User: How does a nanobody grip a surface where greasy helix side chains lie beside a charged strand with exposed backbone? The target is a thioesterase family protein from Micromonospora humida.

Target: MAASGAASDPAGAAGAGQGRRVEGERTRVVREDDCATRWGNEGLMVLSTPAMLGLMEQTCVEVLAPVLSSGEMTVGVGVTLTHAAAAGRGEPVTYRVALTVAGRDVEVDFTVVGPTGTVLGHGSHRRRIVDRAAFLRRLAPPTG

Starting nanobody, numbered sequentially: EVQLVESGGGLVQAGGSLRLSCVASGITDEDRLLAWYRQPPGNERDWVATIAADLKSYADSVKGRFTVSRDNAKNTLYLQMNSLEPEDTATYYCWDFNSNIWGQGTLVTVSS

The predicted pose of the binder on its target:
């Protein structure tokens, strides 16, 4: 049963996601905390592979948020990445994601590009739609 | 304390363009996830586009025709709608994810 204000809310509007394609992008300047120095490459001020993956995943989460039903979220279940080129601190980087939602599965194709369109990375990613409360309950430590 | 007020709706012929505005007051976080939805007559509210500080996303039905943008100095979200079709006829709403607050809507009618 839809709640009064919540029934007209994004969860109800987003419920038509079966076989649904969603695309989005994030453009973010490479920050110092995004750089390879975080992983022991001292002085290497380029976008790290882990940060690229994390920002791609964050982009997926934010793109999906308004199209999921209330109480749903997604969790990552797989990823492939080719990190093809470097981007320096201060450069704008665009994370493009193309998502196909089929049932509870979300298939993602992604491309990461620099300001001139140079491909910095690309790959695939899988996410699964889960009920948030149920998922968190399963993660609770077992009682003794 | 969050208020969203849409404007810019009206009657337009198919193929035409409109620009909708959503003035967002009471928002203190500039990195807010804001979205446009639309409700066609007799139908459910449907997602159109999303913007955050550095993110944009579009429904397939509007991709390439609609552009979402934001002017942070004016606390205003925009939806530029081009190549309008009769199927775009709807009341358009803006929405703030964090507060789950909706505007009151602005009607767009696209005539053939």
């Amino acid at each position: 049963m839809a709640a009064s204000g919540a029934a007209s809310d994004p969860a109800g509007a987003a419920g038509a996601g079966q076989g649904r394609r969603v695309e989005g992008e994030r453009t973010r300047v490479v920050r110092e905390d995004d750089c390879a120095t975080r992983w022991g490459n001292e002085g290497l001020m380029v976008l790290s592979t882990p940060a690229m993956l994390g920002l791609m995943e964050q982009t997926c989460v934010e793109v999906l948020a308004p199209v999921l039903s209330s109480g749903e979220m997604t969790v990552g279940v797989g990823v492939t990445l080719t990190h093809a080129a470097a981007a320096g601190r201060g450069e704008p980087v665009t994370y493009r994601v193309a998502l196909t939602v089929a049932g509870r599965d979300v298939e993602v194709d992604f491309t990461v590009v620099g300001p001139t369109g140079t491909v910095l990375g690309h790959g695939s990613h899988r996410r699964r739609i889960v009920d948030r409360a149920a998922f968190l309950r399963r993660l609770a430590p077992p009682t003794g | 304390e969050v208020q969203l007020v849409e404007s810019g709706g009206g009657l337009v012929q198919a193929g035409g363009s409109l620009r909708l505005s959503c003035v967002a007051s009471g928002i203190t976080d500039e990195d807010r996830l804001l979205a446009w939805y639309r409700q066609p007559p007799g139908n459910e509210r449907d997602w159109v586009a999303t913007i955050a500080a550095d993110l944009k996303s579009y429904a397939d039905s509007v991709k390439g025709r609609f552009t979402v943008s934001r002017d942070n100095a004016k606390n205003t979200l925009y939806l530029q709608m081009n190549s309008l079709e009769p199927e775009d006829t709807a009341t358009y709403y803006c929405w703030d994810f964090n507060s789950n607050i909706w505007g009151q809507g602005t009607l767009v009618t696209v005539s053939s």

Model: It has to reconcile nonpolar packing with hydrogen bonding and charge. Here the binder's CDR2 runs along the target strand from Glu23 to Thr27, while CDR2, CDR3 and framework side chains meet the helical stretch from Thr59 to Val67. All structures and binding changes are computed, not measured in the lab.

User: Binder Asp54 forms a salt bridge with target Arg26, and the backbones of Asp54 and Lys56 pair with target Thr27 and Glu25. How would Asp54Gly with Lys56Thr fare?

Model: Likely worse than the start, which remains the baseline. No reliable pose emerges. Removing charges and loosening CDR2 without compensation may hurt, though neither mutation can be singled out.

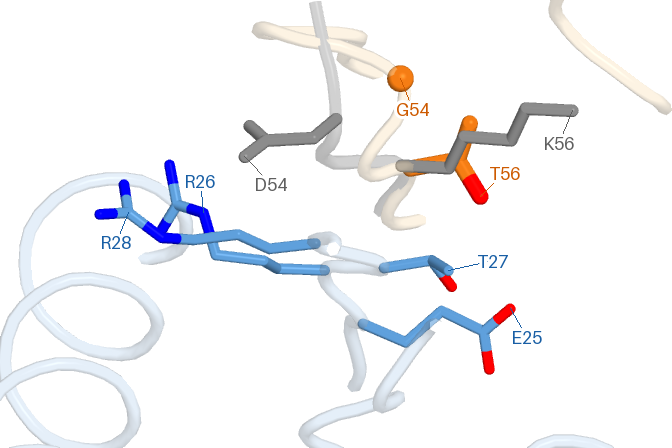
Asp54Gly and Lys56Thr near target Glu25, Arg26 and Thr27, with old side chains gray, new ones orange and target residues blue. The close-ups each come from a single predicted structure, whose polar contacts are dashed; the discussion ignores those that don't recur across predictions.

User: In CDR2, Thr50 rests on target Pro66, and Leu55 on target Thr59, Glu62 and Val63. What happens to affinity with Thr50Gln and Leu55Ile?

Model: Predicted affinity falls, and the binder's placement is uncertain. Glutamine is longer and isoleucine branches nearer the backbone, so either might fit the helix poorly.

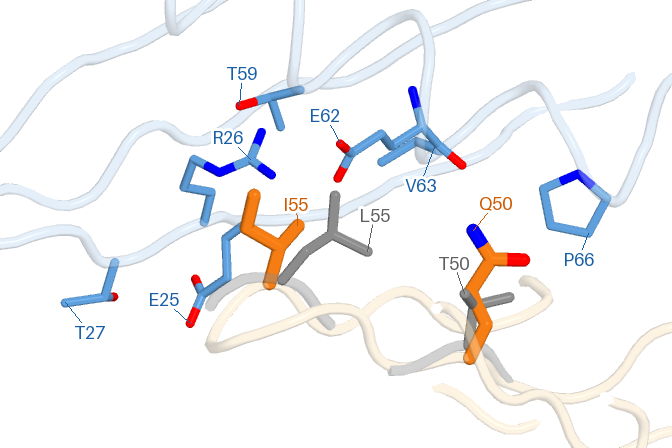
Thr50Gln and Leu55Ile beside target Thr59, Glu62, Val63 and Pro66.

User: Trp95 in CDR3 touches target Pro10 and Pro66. Is the binder improved by Trp95Leu plus Leu55Trp at that helix contact?

Model: It appears not; predicted binding worsens, with no dependable pose. Tryptophan may crowd position 55, while leucine at 95 offers the prolines no flat ring.

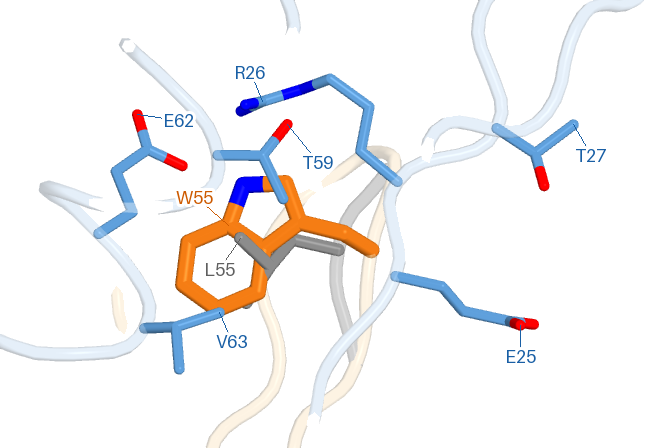
Leu55Trp near target Arg26, Thr59, Glu62 and Val63.

User: Lys56 pairs with target Glu25, and CDR3's Asn100 grazes target Asp9 and Pro10. Can the Lys56Asp, Asn100Asp mutant out-bind the baseline?

Model: No, it is predicted to fall short, and its position is unresolved. Both mutations put negative charge near acidic target residues, so repulsion is plausible.

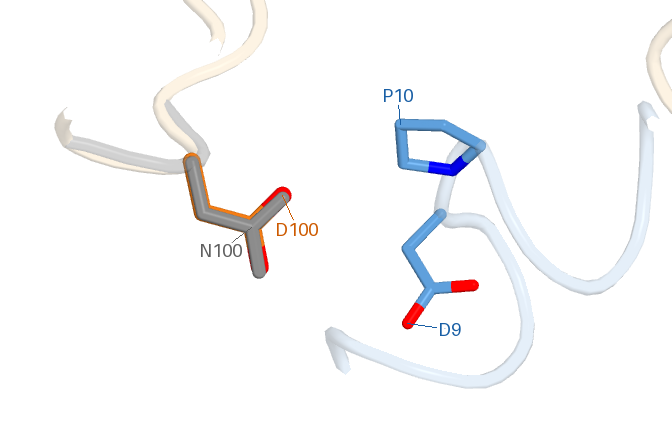
Asn100Asp beside target Asp9 and Pro10.

User: Leu33 in CDR1 brushes target Glu62. Ser57 in CDR2 touches target Val63 and hydrogen-bonds to the backbone of target Glu23. Would Leu33Gln with Ser57Glu be preferred?

Model: No, the baseline is expected to bind better. The mutant has no trustworthy pose, but a long, charged glutamate seems ill suited to the space beside Val63.

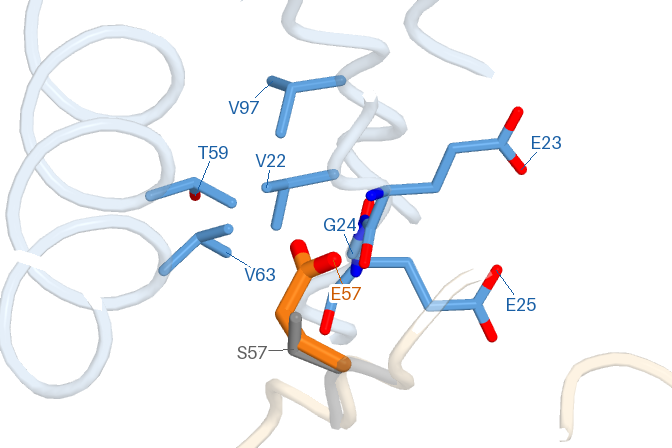
Ser57Glu among target Val22, Glu23, Glu25 and Val63.

User: Lys56 and Ser57 both hydrogen-bond to the target strand. Were the binder to carry Lys56Thr and Ser57Ala, how would it fare?

Model: Likely better, and this becomes the baseline. Thr56 keeps the backbone bond to target Glu25. Ala57 gives up serine's hydrogen bond but still touches target Val63, and binder Asp60 gains a backbone bond with target Arg21. Threonine favors strands and alanine suits a snug nonpolar spot, so either could contribute.

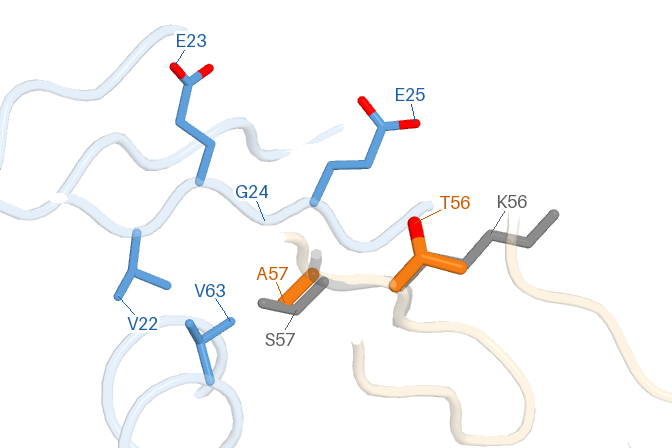
Lys56Thr and Ser57Ala alongside target Glu23, Glu25 and Val63.

User: Asp54 still engages target Arg26 and Thr27, and Leu55 lies against target Glu62 and Val63. What do Asp54Gly and Leu55Tyr do to affinity?

Model: Predicted affinity drops sharply, and no convincing pose remains. Tyrosine may be too bulky against the helix, and nothing offsets the lost acid.

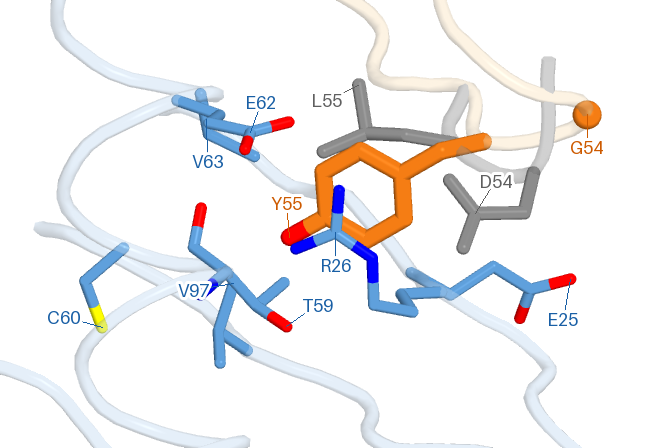
Asp54Gly and Leu55Tyr near target Arg26, Thr59, Glu62 and Val63.

User: Ala53, next to Asp54 and its salt bridge, has no steady target contact. Is the binder improved by Ala53Asp with Asp54Gly?

Model: It appears so in the predictions, and both carry forward. Asp53 hydrogen-bonds through its backbone to target Arg26, and Gly54 keeps the pairing with target Thr27. Binder Tyr37 and Trp47 now press on target Pro66, while binder Asp60 lets go of target Arg21. The salt bridge at 54 is evidently dispensable here. Perhaps glycine eases the turn while Asp53 keeps negative charge near the arginine.

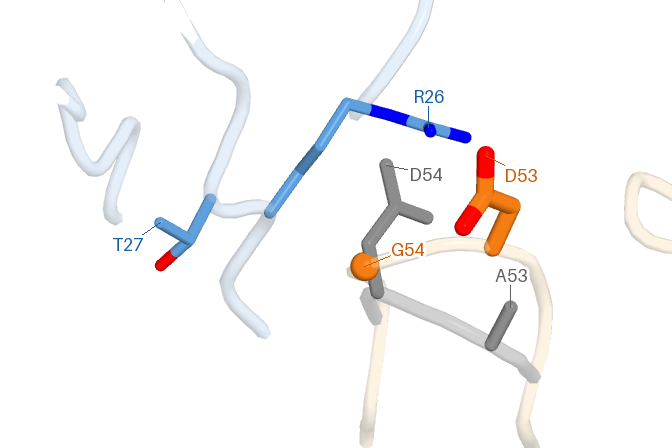
Ala53Asp and Asp54Gly beside target Arg26 and Thr27.

User: Leu34 in CDR1 has no lasting target contact, and Phe97 in CDR3 leans on target Ala65. Can the Leu34Met, Phe97Lys mutant out-bind the baseline?

Model: Yes, it is predicted to, and it becomes the baseline. Met34 makes no steady contact either, and Lys97 still meets Ala65, presumably through its hydrocarbon stem. A ring seems unnecessary there, but the contacts don't explain the gain.

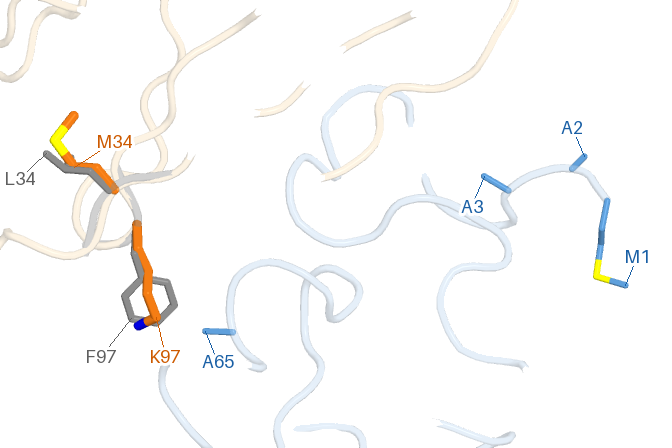
Leu34Met and Phe97Lys, with target Ala65 and Met1 to Ala3.

User: Leu55 now touches target Arg26, Thr59, Glu62 and Val63, and Trp95 covers target Pro10 and Pro66. Would Leu55Tyr with Trp95Met be preferred?

Model: No, the baseline is expected to bind far better, and the mutant cannot be placed reliably. As in the earlier mutant at these positions, a ring arrives at 55 and leaves 95; either could spoil the packing.

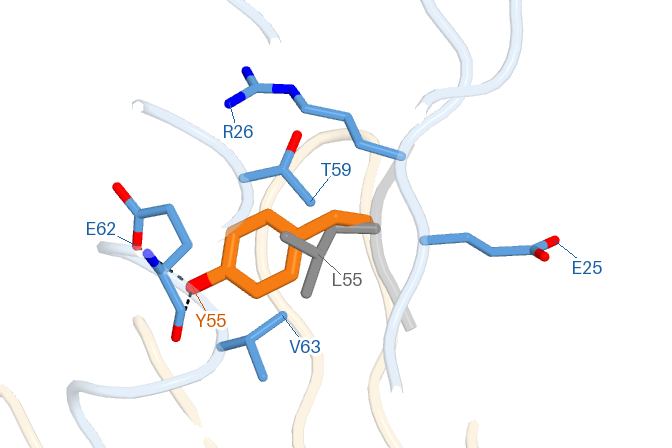
Leu55Tyr against target Arg26, Thr59, Glu62 and Val63.

User: Neither Asp31 nor Arg32 in CDR1 touches the target consistently. How would Asp31Asn with Arg32Pro fare?

Model: Likely better, so both join the baseline. Neither new residue makes a steady contact, leaving the gain unexplained by the interface. Proline might stiffen the loop.

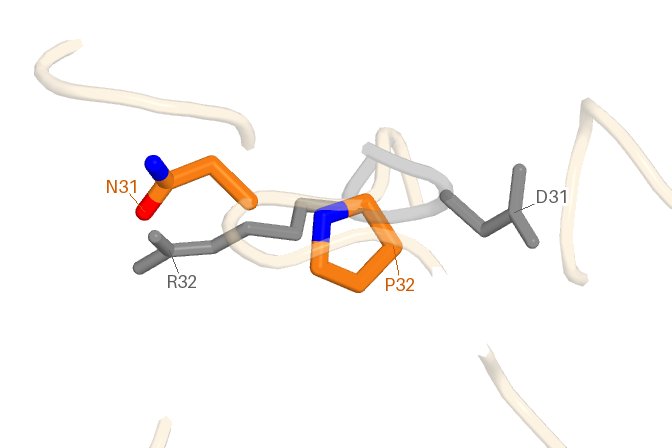
Asp31Asn and Arg32Pro, with no target residue near enough to draw.

User: Leu33 now sits against target Glu62, and Leu55 against target Arg26, Thr59 and Val63. What happens to affinity with Leu33Asn and Leu55Ile?

Model: Predicted affinity falls steeply, without a credible pose. Asparagine removes nonpolar surface, and isoleucine keeps leucine's size but not its shape, which may matter between strand and helix.

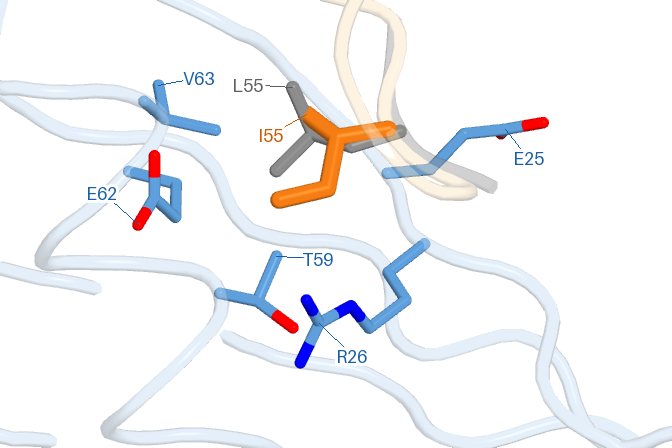
Leu55Ile near target Arg26, Thr59, Glu62 and Val63.

User: Ala57 touches target Val63, and the backbone of Tyr58 pairs with target Glu23. Is the binder improved by Ala57Leu and Tyr58Asn?

Model: It appears not; predicted binding is much worse and the pose uncertain. Leucine could wedge the paired strands apart, and asparagine favors a strand less than tyrosine does.

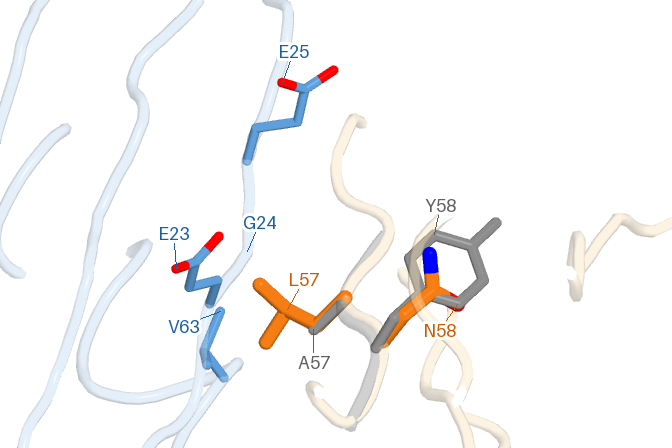
Ala57Leu and Tyr58Asn by target Glu23, Glu25 and Val63.

User: Ala35 in CDR1 contacts target Pro66, as Ala57 does target Val63. Can the Ala35Lys, Ala57Val mutant out-bind the baseline?

Model: No, it is predicted to fall far short, with no settled pose. Both mutations enlarge small side chains at close contacts, so crowding is a reasonable guess.

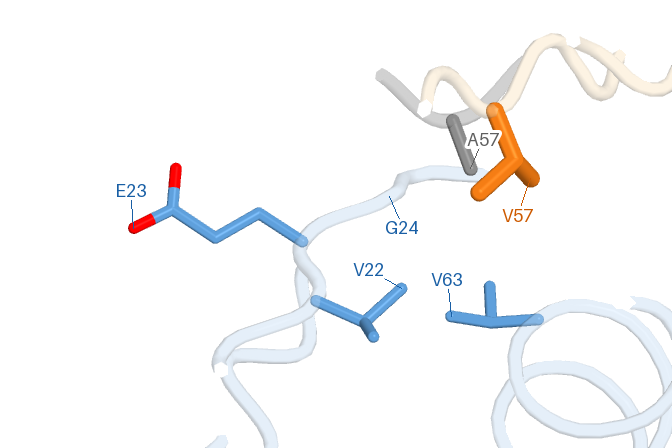
Ala57Val near target Val22, Glu23 and Val63.

User: Leu55 nestles among target Arg26, Thr59 and Val63, and Tyr58 pairs with target Glu23. Would Leu55Tyr with Tyr58Asp be preferred?

Model: No, the baseline is expected to bind much better; the mutant finds no reliable placement. Besides the bulk at 55, aspartate is a poor strand former and could repel Glu23.

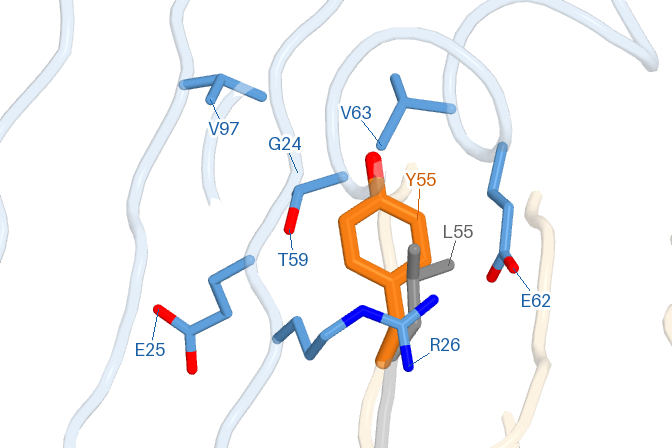
Leu55Tyr amid target Glu25, Arg26, Thr59 and Val63.

User: Which design comes out best, and what does this target want?

Model: The best carries Asp31Asn, Arg32Pro, Leu34Met, Ala53Asp, Asp54Gly, Lys56Thr, Ser57Ala and Phe97Lys. It is predicted to bind far better than the start, with a confidently modelled interface.

Its sequence: EVQLVESGGGLVQAGGSLRLSCVASGITDENPLMAWYRQPPGNERDWVATIADGLTAYADSVKGRFTVSRDNAKNTLYLQMNSLEPEDTATYYCWDKNSNIWGQGTLVTVSS

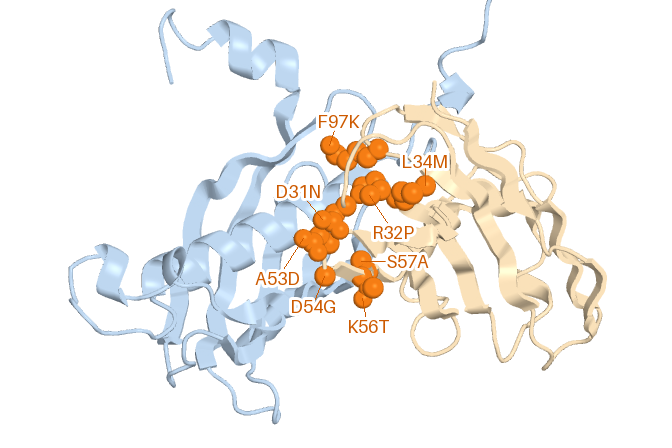
The final complex, with the target pale blue, the binder pale orange and side chains that differ from the start as orange spheres.

The predictions favor a CDR2 whose backbone pairs with the target strand: binder Gly54 with Thr27, Thr56 with Glu25 and Tyr58 with Glu23. Gly54 is favored when accompanied by Asp53, which meets target Arg26. Facing target Val63, they favor leucine at 55 and a small residue, alanine, at 57.

Target Pro66 is surrounded by binder Ala35, Tyr37, Trp47, Thr50 and Trp95, a mix of small and aromatic side chains, with Trp47 also covering target Val22 and Val67. Binder Leu33 and Lys97 touch target Glu62 and Ala65. Framework Asp46 and Lys63 form salt bridges with target Arg20 and Glu23, though neither is varied here.

The predictions disfavor rings or isoleucine at binder position 55, larger residues at 35, 50 or 57, replacing Leu33, Tyr58 or Trp95, and new acids at 56 to 58 along the target's glutamates. Because every mutant carries a pair of mutations, each of these preferences remains an inference.